The starting design is a nanobody directed against a DUF4440 domain-containing protein. Residues are numbered sequentially along each chain, not by an antibody scheme. All structures and outcomes here are computed rather than measured, and real binding may differ.

Target: MKISDEDFNELKDLEEKLWKAETRFDKNWMNKVLSSDFFEIGRSGKTYTREMTICCEPSEIPADLPLSNFKVSLIREDIAQVTYISSVNYQDGLEKGLRSSLWSKQSGEWKLEFHQGTPLYSAE

Starting design: EVQLQASGGGLVQAGGSLRLSCAASRSIDDDDSFGWYRQAPGKQRELVASIRETSIINYPDSVKGRFAISRDNAENTVYLQMNSLKPEDTAVYYCNTNYKDYFLFWGQGTQVTVSS

Predicted complex (target, then binder):
């Protein structure tokens, strides 16, 4: 099933806005984008609820944009799997991660259902 | 919101030791990474220790072997043990976190003064 250019660009824009401080810390925007049952899984295997993910205090998000290897796979007309590589500037260097997001289109709007990040460490 | 407060600074003679604490206002876990930094007057802020997960720990050569970072998730606290202190270690010490694997927050600092 092939995604339209419009949906691809919309999903890319939405996902990248999750990595920008001005949108990520906008509670009104986050409440519109996250589905009611949203949850995510952190690198430790801990589950984070929708409320735990919504953050009220502005901070830096030391990540590189645009997102690398951004891919969208339509599972169904209204269900998209998004995958990409994140690059985050930690205290001791740049860390890349593999990211997977599940989006559903509800009443003409894409909502984020699930996110998971897996750290990618370089071997030495 | 995550608030970080560094404490435990003070005046100590060269060769002495201090233990700094960085208390977080929210629960911390292995998804949260931490760094200790210092800044002397007129100098750039520099990293002196970092910890990710349980065991990914880094130090610059200037403090390696003298400083040790550790975390106690049950107490929401990160520590910096500073041994064999030198006058060159005099600075304001800060902690920061990449909270939840990516949000960068800085704490208020604590003064360390090492007299000769």
């Amino acid at each position: 099933m092939k995604i339209s250019d419009e949906d691809f660009n919309e999903l890319k824009d939405l996902e990248e806005k999750l990595w920008k401080a001005e949108t990520r810390f906008d509670k009104n925007w986050m409440n519109k984008v996250l589905s009611s049952d949203f949850f995510e899984i952190g690198r430790s295997g801990k589950t984070y609820t929708r409320e735990m993910t919504i953050c009220c205090e502005p901070s830096e998000i030391p990540a590189d944009l645009p997102l690398s290897n951004f891919k969208v796979s339509l599972i169904r007309e209204d269900i998209a799997q998004v995958t990409y590589i994140s690059s985050v500037n930690y205290q001791d260097g740049l860390e890349k991660g593999l990211r997977s997001s599940l989006w559903s289109k509800q009443s003409g709007e894409w909502k984020l259902e699930f996110h998971q990040g897996t750290p990618l460490y370089s071997a030495e | 919101e995550v608030q970080l407060q560094a404490s435990g600074g003070g005046l100590v003679q060269a060769g002495g030791s201090l233990r700094l604490s960085c208390a977080a206002s929210r629960s911390i876990d292995d998804d949260d990474s931490f760094g200790w930094y210092r800044q002397a007057p007129g100098k750039q802020r520099e990293l002196v220790a970092s910890i990710r997960e349980t065991s990914i720990i880094n130090y610059p050569d200037s403090v390696k072997g003298r400083f040790a970072i550790s975390r106690d998730n049950a107490e929401n606290t990160v520590y910096l043990q500073m041994n064999s202190l030198k006058p060159e270690d005099t600075a304001v010490y800060y902690c920061n976190t990449n909270y939840k694997d990516y949000f960068l927050f800085w704490g208020q600092g604590t003064q360390v003064t090492v007299s000769s």

The binder's CDR3 lies across the target's helical residues Trp19, Arg24 and Phe25 and its Glu57–Pro62 loop. CDR1 reaches target Ser44, Lys46 and Tyr48, while CDR2 forms salt bridges with target Arg43, Asp92 and Glu95. Target Gln91 sits against the binder's framework. Each step is compared with the template, the best design up to that point.

## Step 1: N98F+F103L

N98F+F103L is flagged as a large predicted affinity gain and becomes the template. In CDR3, Asn98 rests only against target Tyr90, whereas Phe98 also reaches Pro62 and Gln91. Leu103 keeps the contacts of Phe103 with target Arg24, Phe25 and Ile61, and binder Lys100 gains a salt bridge with target Glu40. The broader nonpolar surface at 98 plausibly helps, although neither replacement is tested alone.

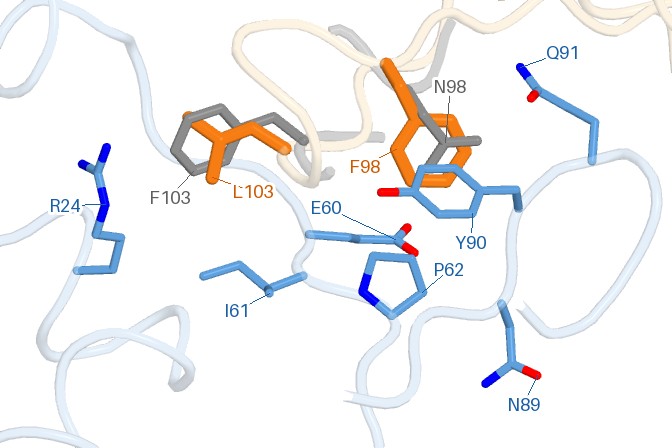
N98F+F103L near target Arg24, Ile61, Pro62, Tyr90 and Gln91, with old side chains gray, new ones orange and target residues blue. Each close-up shows one of several predicted models, with close polar atoms joined by dashes; only those that persist from model to model count as bonds in the text.

## Step 2: K100L+F105S

Swapping in K100L+F105S gives a much weaker predicted binder, and the template stands. In CDR3, Lys100 pairs with target Glu40 and lies along Tyr48, Met52 and Thr53, while Phe105 covers target Cys56 and Ser59. The variant cannot be placed reliably on the target. Losing the charge, the ring or both may be responsible.

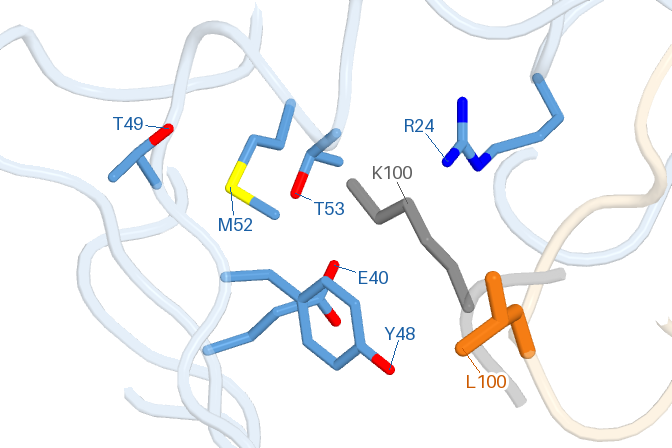
K100L with target Arg24, Glu40, Tyr48, Met52 and Thr53.

## Step 3: S33L+R52D

The predicted verdict on S33L+R52D is much worse, so the pair is dropped. Ser33 in CDR1 hydrogen-bonds to target Gln91, and Arg52 in CDR2 pairs with target Asp92. No dependable binding arrangement emerges for the variant. Leucine lacks the hydroxyl, and aspartate would face a like charge, so either could contribute.

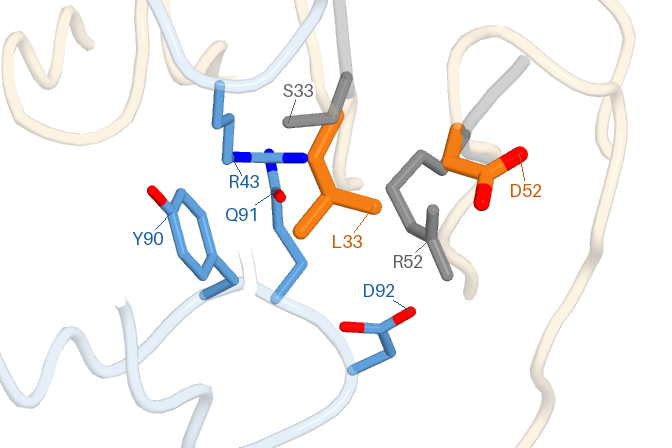
S33L+R52D laid onto the earlier design's pose, near target Arg43, Tyr90, Gln91 and Asp92.

## Step 4: D31L+F34S

D31L+F34S registers as a predicted affinity gain and is carried forward. Both replacements lie in CDR1. Asp31 touches target Ser44, but Leu31 has no consistent partner, and residue 34 only grazes target Gln91 in either form. Elsewhere, binder Arg52 gains a salt bridge with target Glu95, and binder Asp29 trades its salt bridge with target Lys46 for a backbone hydrogen bond. The benefit may be indirect, through loop shape.

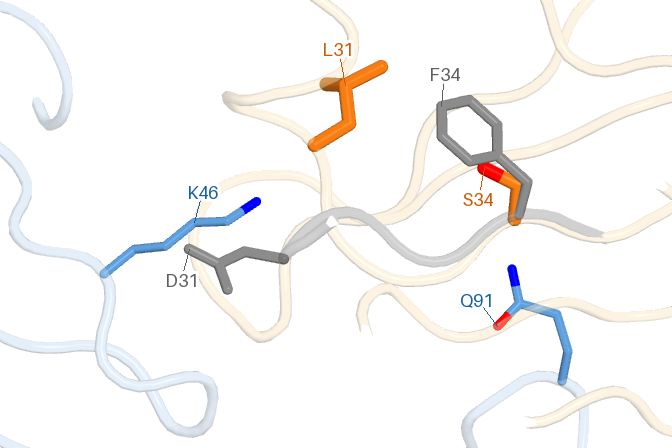
D31L+F34S near target Lys46 and Gln91, with the old binder laid onto the new pose.

## Step 5: D101R

With D101R, the binder is expected to be much weaker, and the template is unchanged. Asp101 in CDR3 forms salt bridges with target Arg43 and Arg99 and hydrogen-bonds to Tyr90. Arg101 keeps the backbone bond to Tyr90 but loses the bridges and brings positive charge beside Arg43. This basic patch appears to call for an acidic partner.

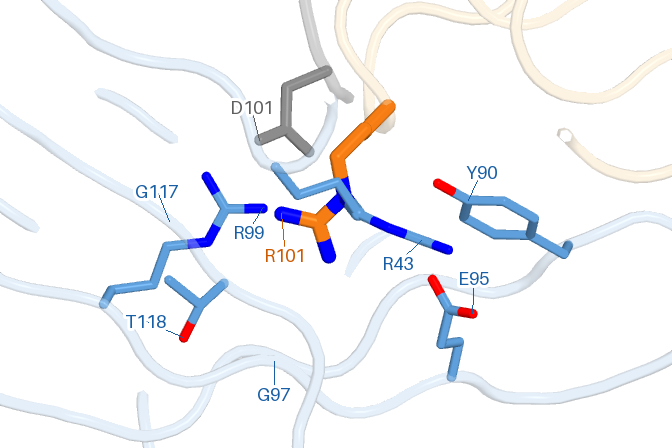
D101R with target Arg43, Tyr90, Glu95 and Arg99.

## Step 6: N58L+Y99W

In a word, the prediction for N58L+Y99W is worse, and neither is kept. Leu58 in CDR2 settles against target Asp92, which Asn58 hardly reaches. In CDR3, Tyr99 contacts target Tyr48, Cys55 and Cys56 and hydrogen-bonds to the Met52 backbone, while Trp99 retains only Cys56. A poorer fit at 99 and a nonpolar group beside an acid are both possible costs.

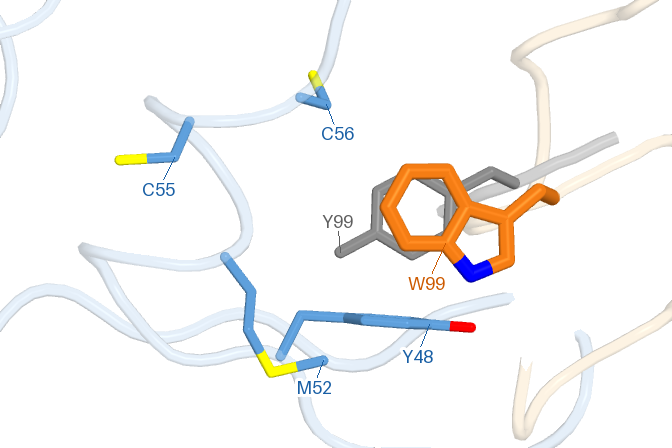
Y99W with target Tyr48, Met52, Cys55 and Cys56.

## Step 7: N96R

N96R is flagged as a large predicted affinity loss and is set aside. Asn96 in CDR3 hydrogen-bonds to target Gln91, whereas Arg96 merely leans on it. Binder Ser33 also loses its backbone bond to that glutamine. The long side chain probably disturbs a polar site suited to a short amide.

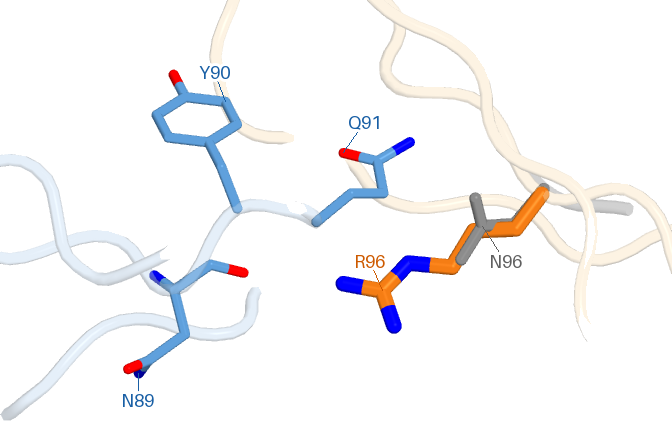
N96R with target Asn89, Tyr90 and Gln91.

## Step 8: F98S+F105N

Introducing F98S+F105N leaves a far weaker predicted binder, so the template stays. In CDR3, Phe98 covers target Pro62, Tyr90 and Gln91, and Phe105 covers target Phe25, Cys56 and Ser59. With small polar residues at both positions, the modelled placement is unreliable. Lost nonpolar burial is the likely cause, though its division between the sites is unknown.

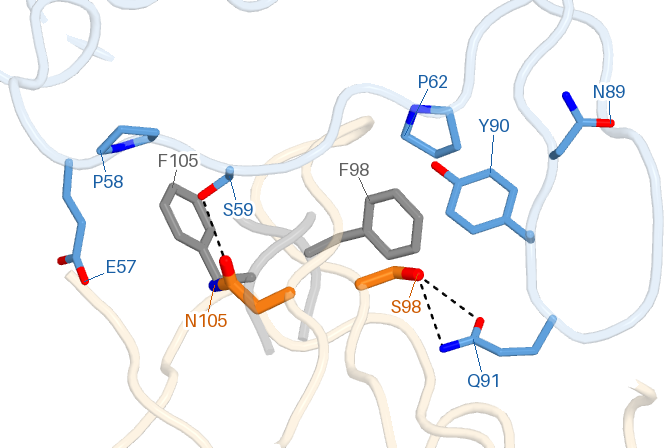
F98S+F105N with target Ser59, Pro62, Tyr90 and Gln91.

## Step 9: L104I

The computed verdict on L104I is much worse, and the template keeps leucine. Ile104 in CDR3 preserves the packing against target Glu60 and Pro62 and the backbone pairing with Glu60. It loses a backbone bond to target Ser59, and binder Asp101 loses its bridge to target Arg43. Branching next to the backbone may strain the loop, but these modest changes do not fully explain so large an effect.

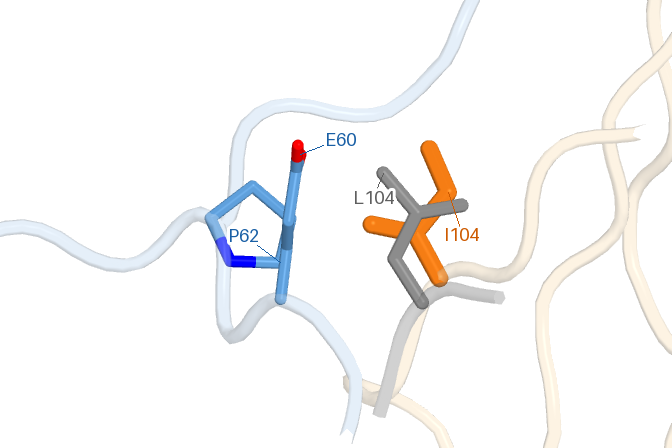
L104I with target Glu60 and Pro62.

## Step 10: G35Y+D101S

G35Y+D101S registers as a large predicted loss of affinity and is not retained. Gly35 in CDR1 scarcely meets the target, while Tyr35 contacts target Gln91 and hydrogen-bonds to Asp92. Ser101 in CDR3 gives up the aspartate's bridges to target Arg43 and Arg99. The result fits the need for an acid suggested by D101R, although the bulky tyrosine may also interfere.

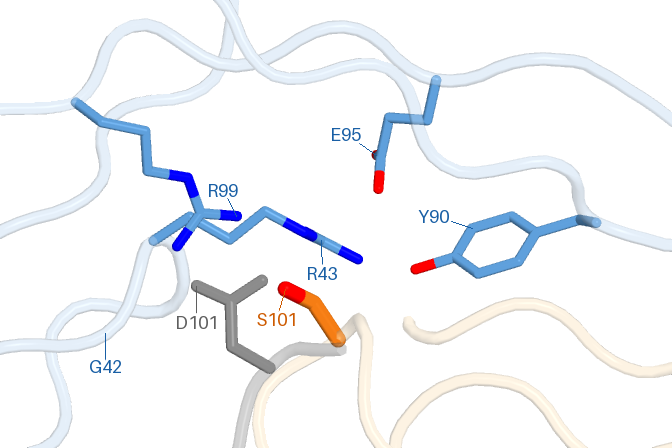
D101S with target Gly42, Arg43, Tyr90 and Arg99.

## Step 11: L31F+F105P

With L31F+F105P, the binder is modelled as weaker, and the template holds. Residue 31 in CDR1 has no persistent target contact before or after. In CDR3, Pro105 only brushes target Pro58, abandoning Phe25, Cys56 and Ser59, and the binder shifts position. The missing ring or proline's rigid backbone could be the cause, though an indirect effect of Phe31 remains possible.

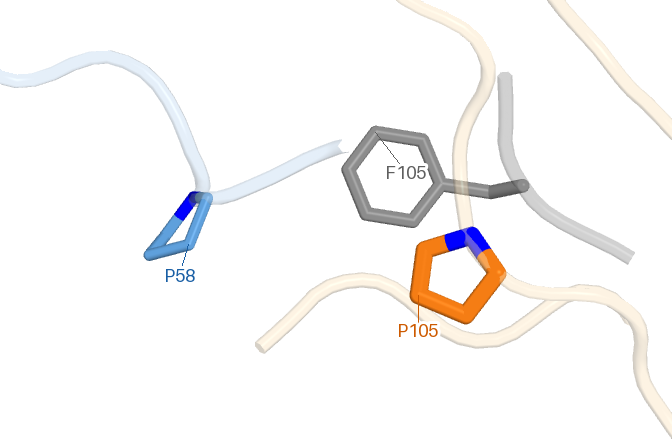
F105P near target Pro58, with the old binder laid onto the new pose.

## Step 12: E53L+Y102L

Summed up, E53L+Y102L is predicted to be much worse and is discarded. Glu53 in CDR2 forms a salt bridge with target Lys46, which Leu53 hardly touches. In CDR3, Leu102 keeps the tyrosine's contacts with target Trp19 and Val88 but loses Ile61. Both the missing charge and the smaller side chain may matter.

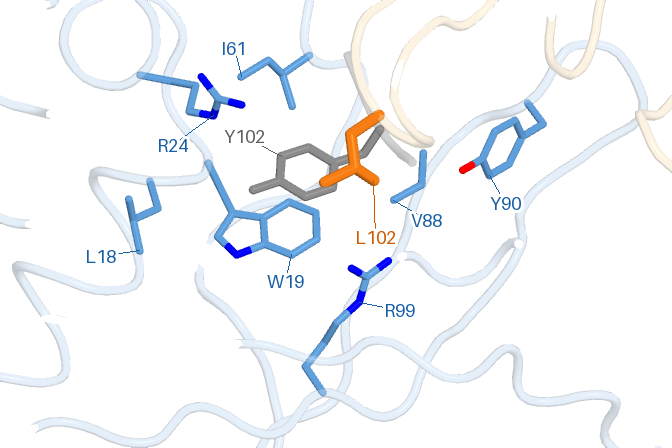
Y102L with target Leu18, Trp19, Ile61 and Val88.

## Step 13: S33I+F98V

S33I+F98V is flagged as a predicted affinity loss, leaving the template in place. In CDR1, Ile33 exchanges the serine's hydrogen bonds to target Gln91 for packing against Arg43 and Tyr90. In CDR3, Val98 keeps target Tyr90 but no longer reaches Pro62 or Gln91. The binder moves and its framework picks up target Asp92, which apparently does not make up for the loosened hold on Gln91.

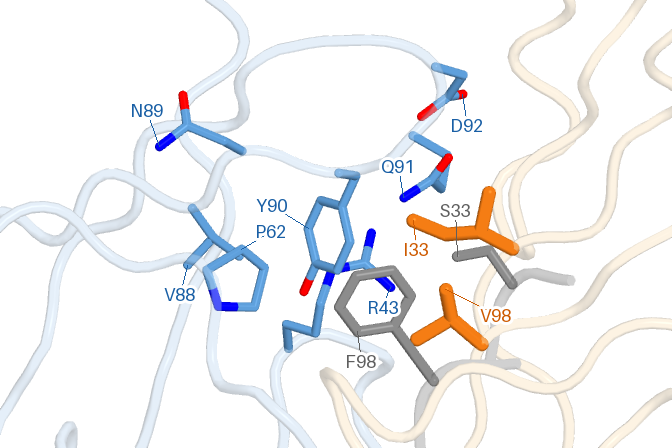
S33I+F98V with target Arg43, Pro62, Tyr90, Gln91 and Asp92.

## Step 14: S55G

Swapping in S55G gives a stronger predicted binder, which becomes the template. Residue 55 in CDR2 makes no lasting target contact as serine or glycine. Binder Asp32, however, gains a salt bridge with target Lys46, and binder Glu53 comes against target Ser44. Glycine's backbone freedom may let the loops settle more favorably.

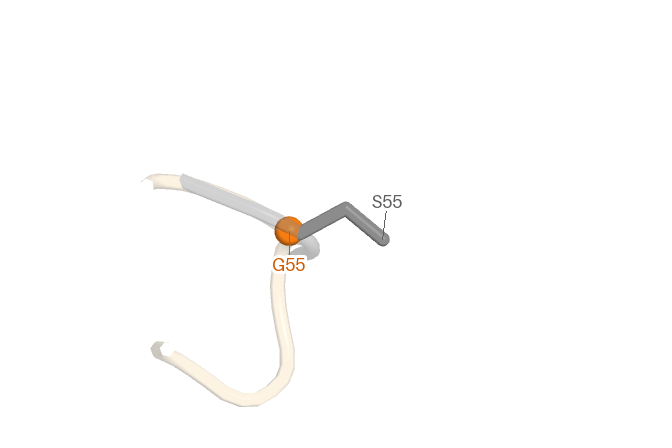
S55G, with no target residue close enough to be drawn.

## Step 15: T97K

The predicted verdict on T97K is much worse, so the template keeps threonine. Residue 97 in CDR3 only skims target Gln91 in both forms, and its own contacts do not explain the result. Binder Leu31 and Asp32 lose their bonds to target Lys46, suggesting that lysine disturbs the neighboring CDR1.

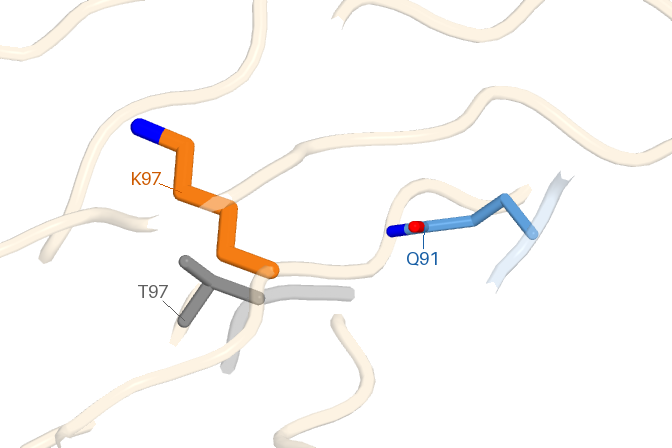
T97K with target Gln91.

## Step 16: G35R+F105S

G35R+F105S registers as a large predicted affinity loss and is dropped. Arg35 in CDR1 finds no stable target partner, and Ser105 in CDR3 loses the ring's contacts with target Phe25 and Ser59. The binder shifts, and its Asp32 loses the bridge to target Lys46. Crowding at 35 and lost packing at 105 are both plausible causes.

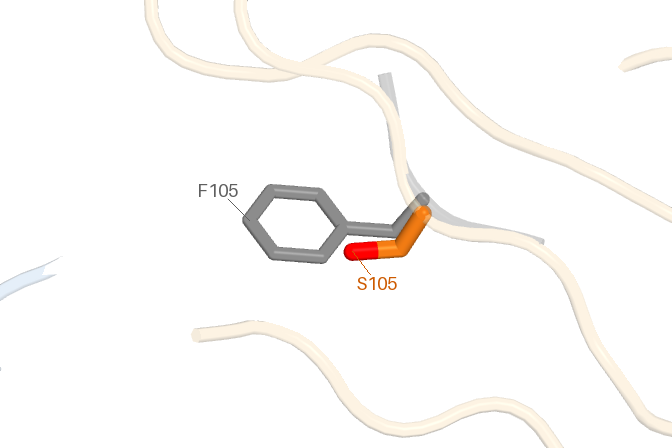
F105S, with the old binder laid onto the new pose and no target residue close enough to be drawn.

## What the predictions favor

The best design carries D31L+F34S+S55G+N98F+F103L. It is predicted to bind far better than the starting design, with a confidently modelled interface.

Final design: EVQLQASGGGLVQAGGSLRLSCAASRSIDDLDSSGWYRQAPGKQRELVASIRETGIINYPDSVKGRFAISRDNAENTVYLQMNSLKPEDTAVYYCNTFYKDYLLFWGQGTQVTVSS

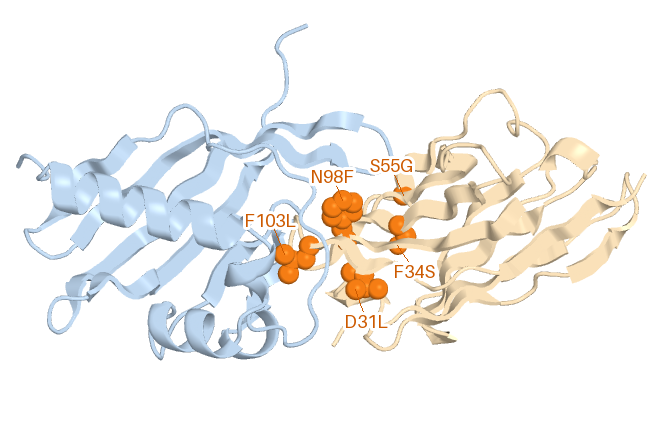
The whole final complex, with the target pale blue, the binder pale orange and side chains that differ from the start as orange spheres.

The predictions favor a CDR3 that combines nonpolar packing with matched charges. The strongest evidence, from single replacements, supports binder Asp101 beside target Arg43 and Arg99, Asn96 at target Gln91, Leu104 along target Glu60 and Pro62, and threonine over lysine at 97.

Paired replacements give less certain support for aromatic binder residues at 98, 99, 102 and 105, facing target Tyr90, Cys55, Trp19 and Phe25, respectively. Every variant lacking Phe105 fares worse, though each has another change, while leucine is accommodated at 103. Similar evidence favors binder Ser33 at target Gln91, Lys100 opposite Glu40, Arg52 opposite Asp92 and Glu95, and Glu53 near Arg43 and Lys46. Glycine at binder position 55 appears to help indirectly.

The changes to avoid are removing or reversing paired charges, shrinking the CDR3 rings at 98, 102 and 105, and putting bulky side chains at binder positions 33, 35 and 96 around target Gln91.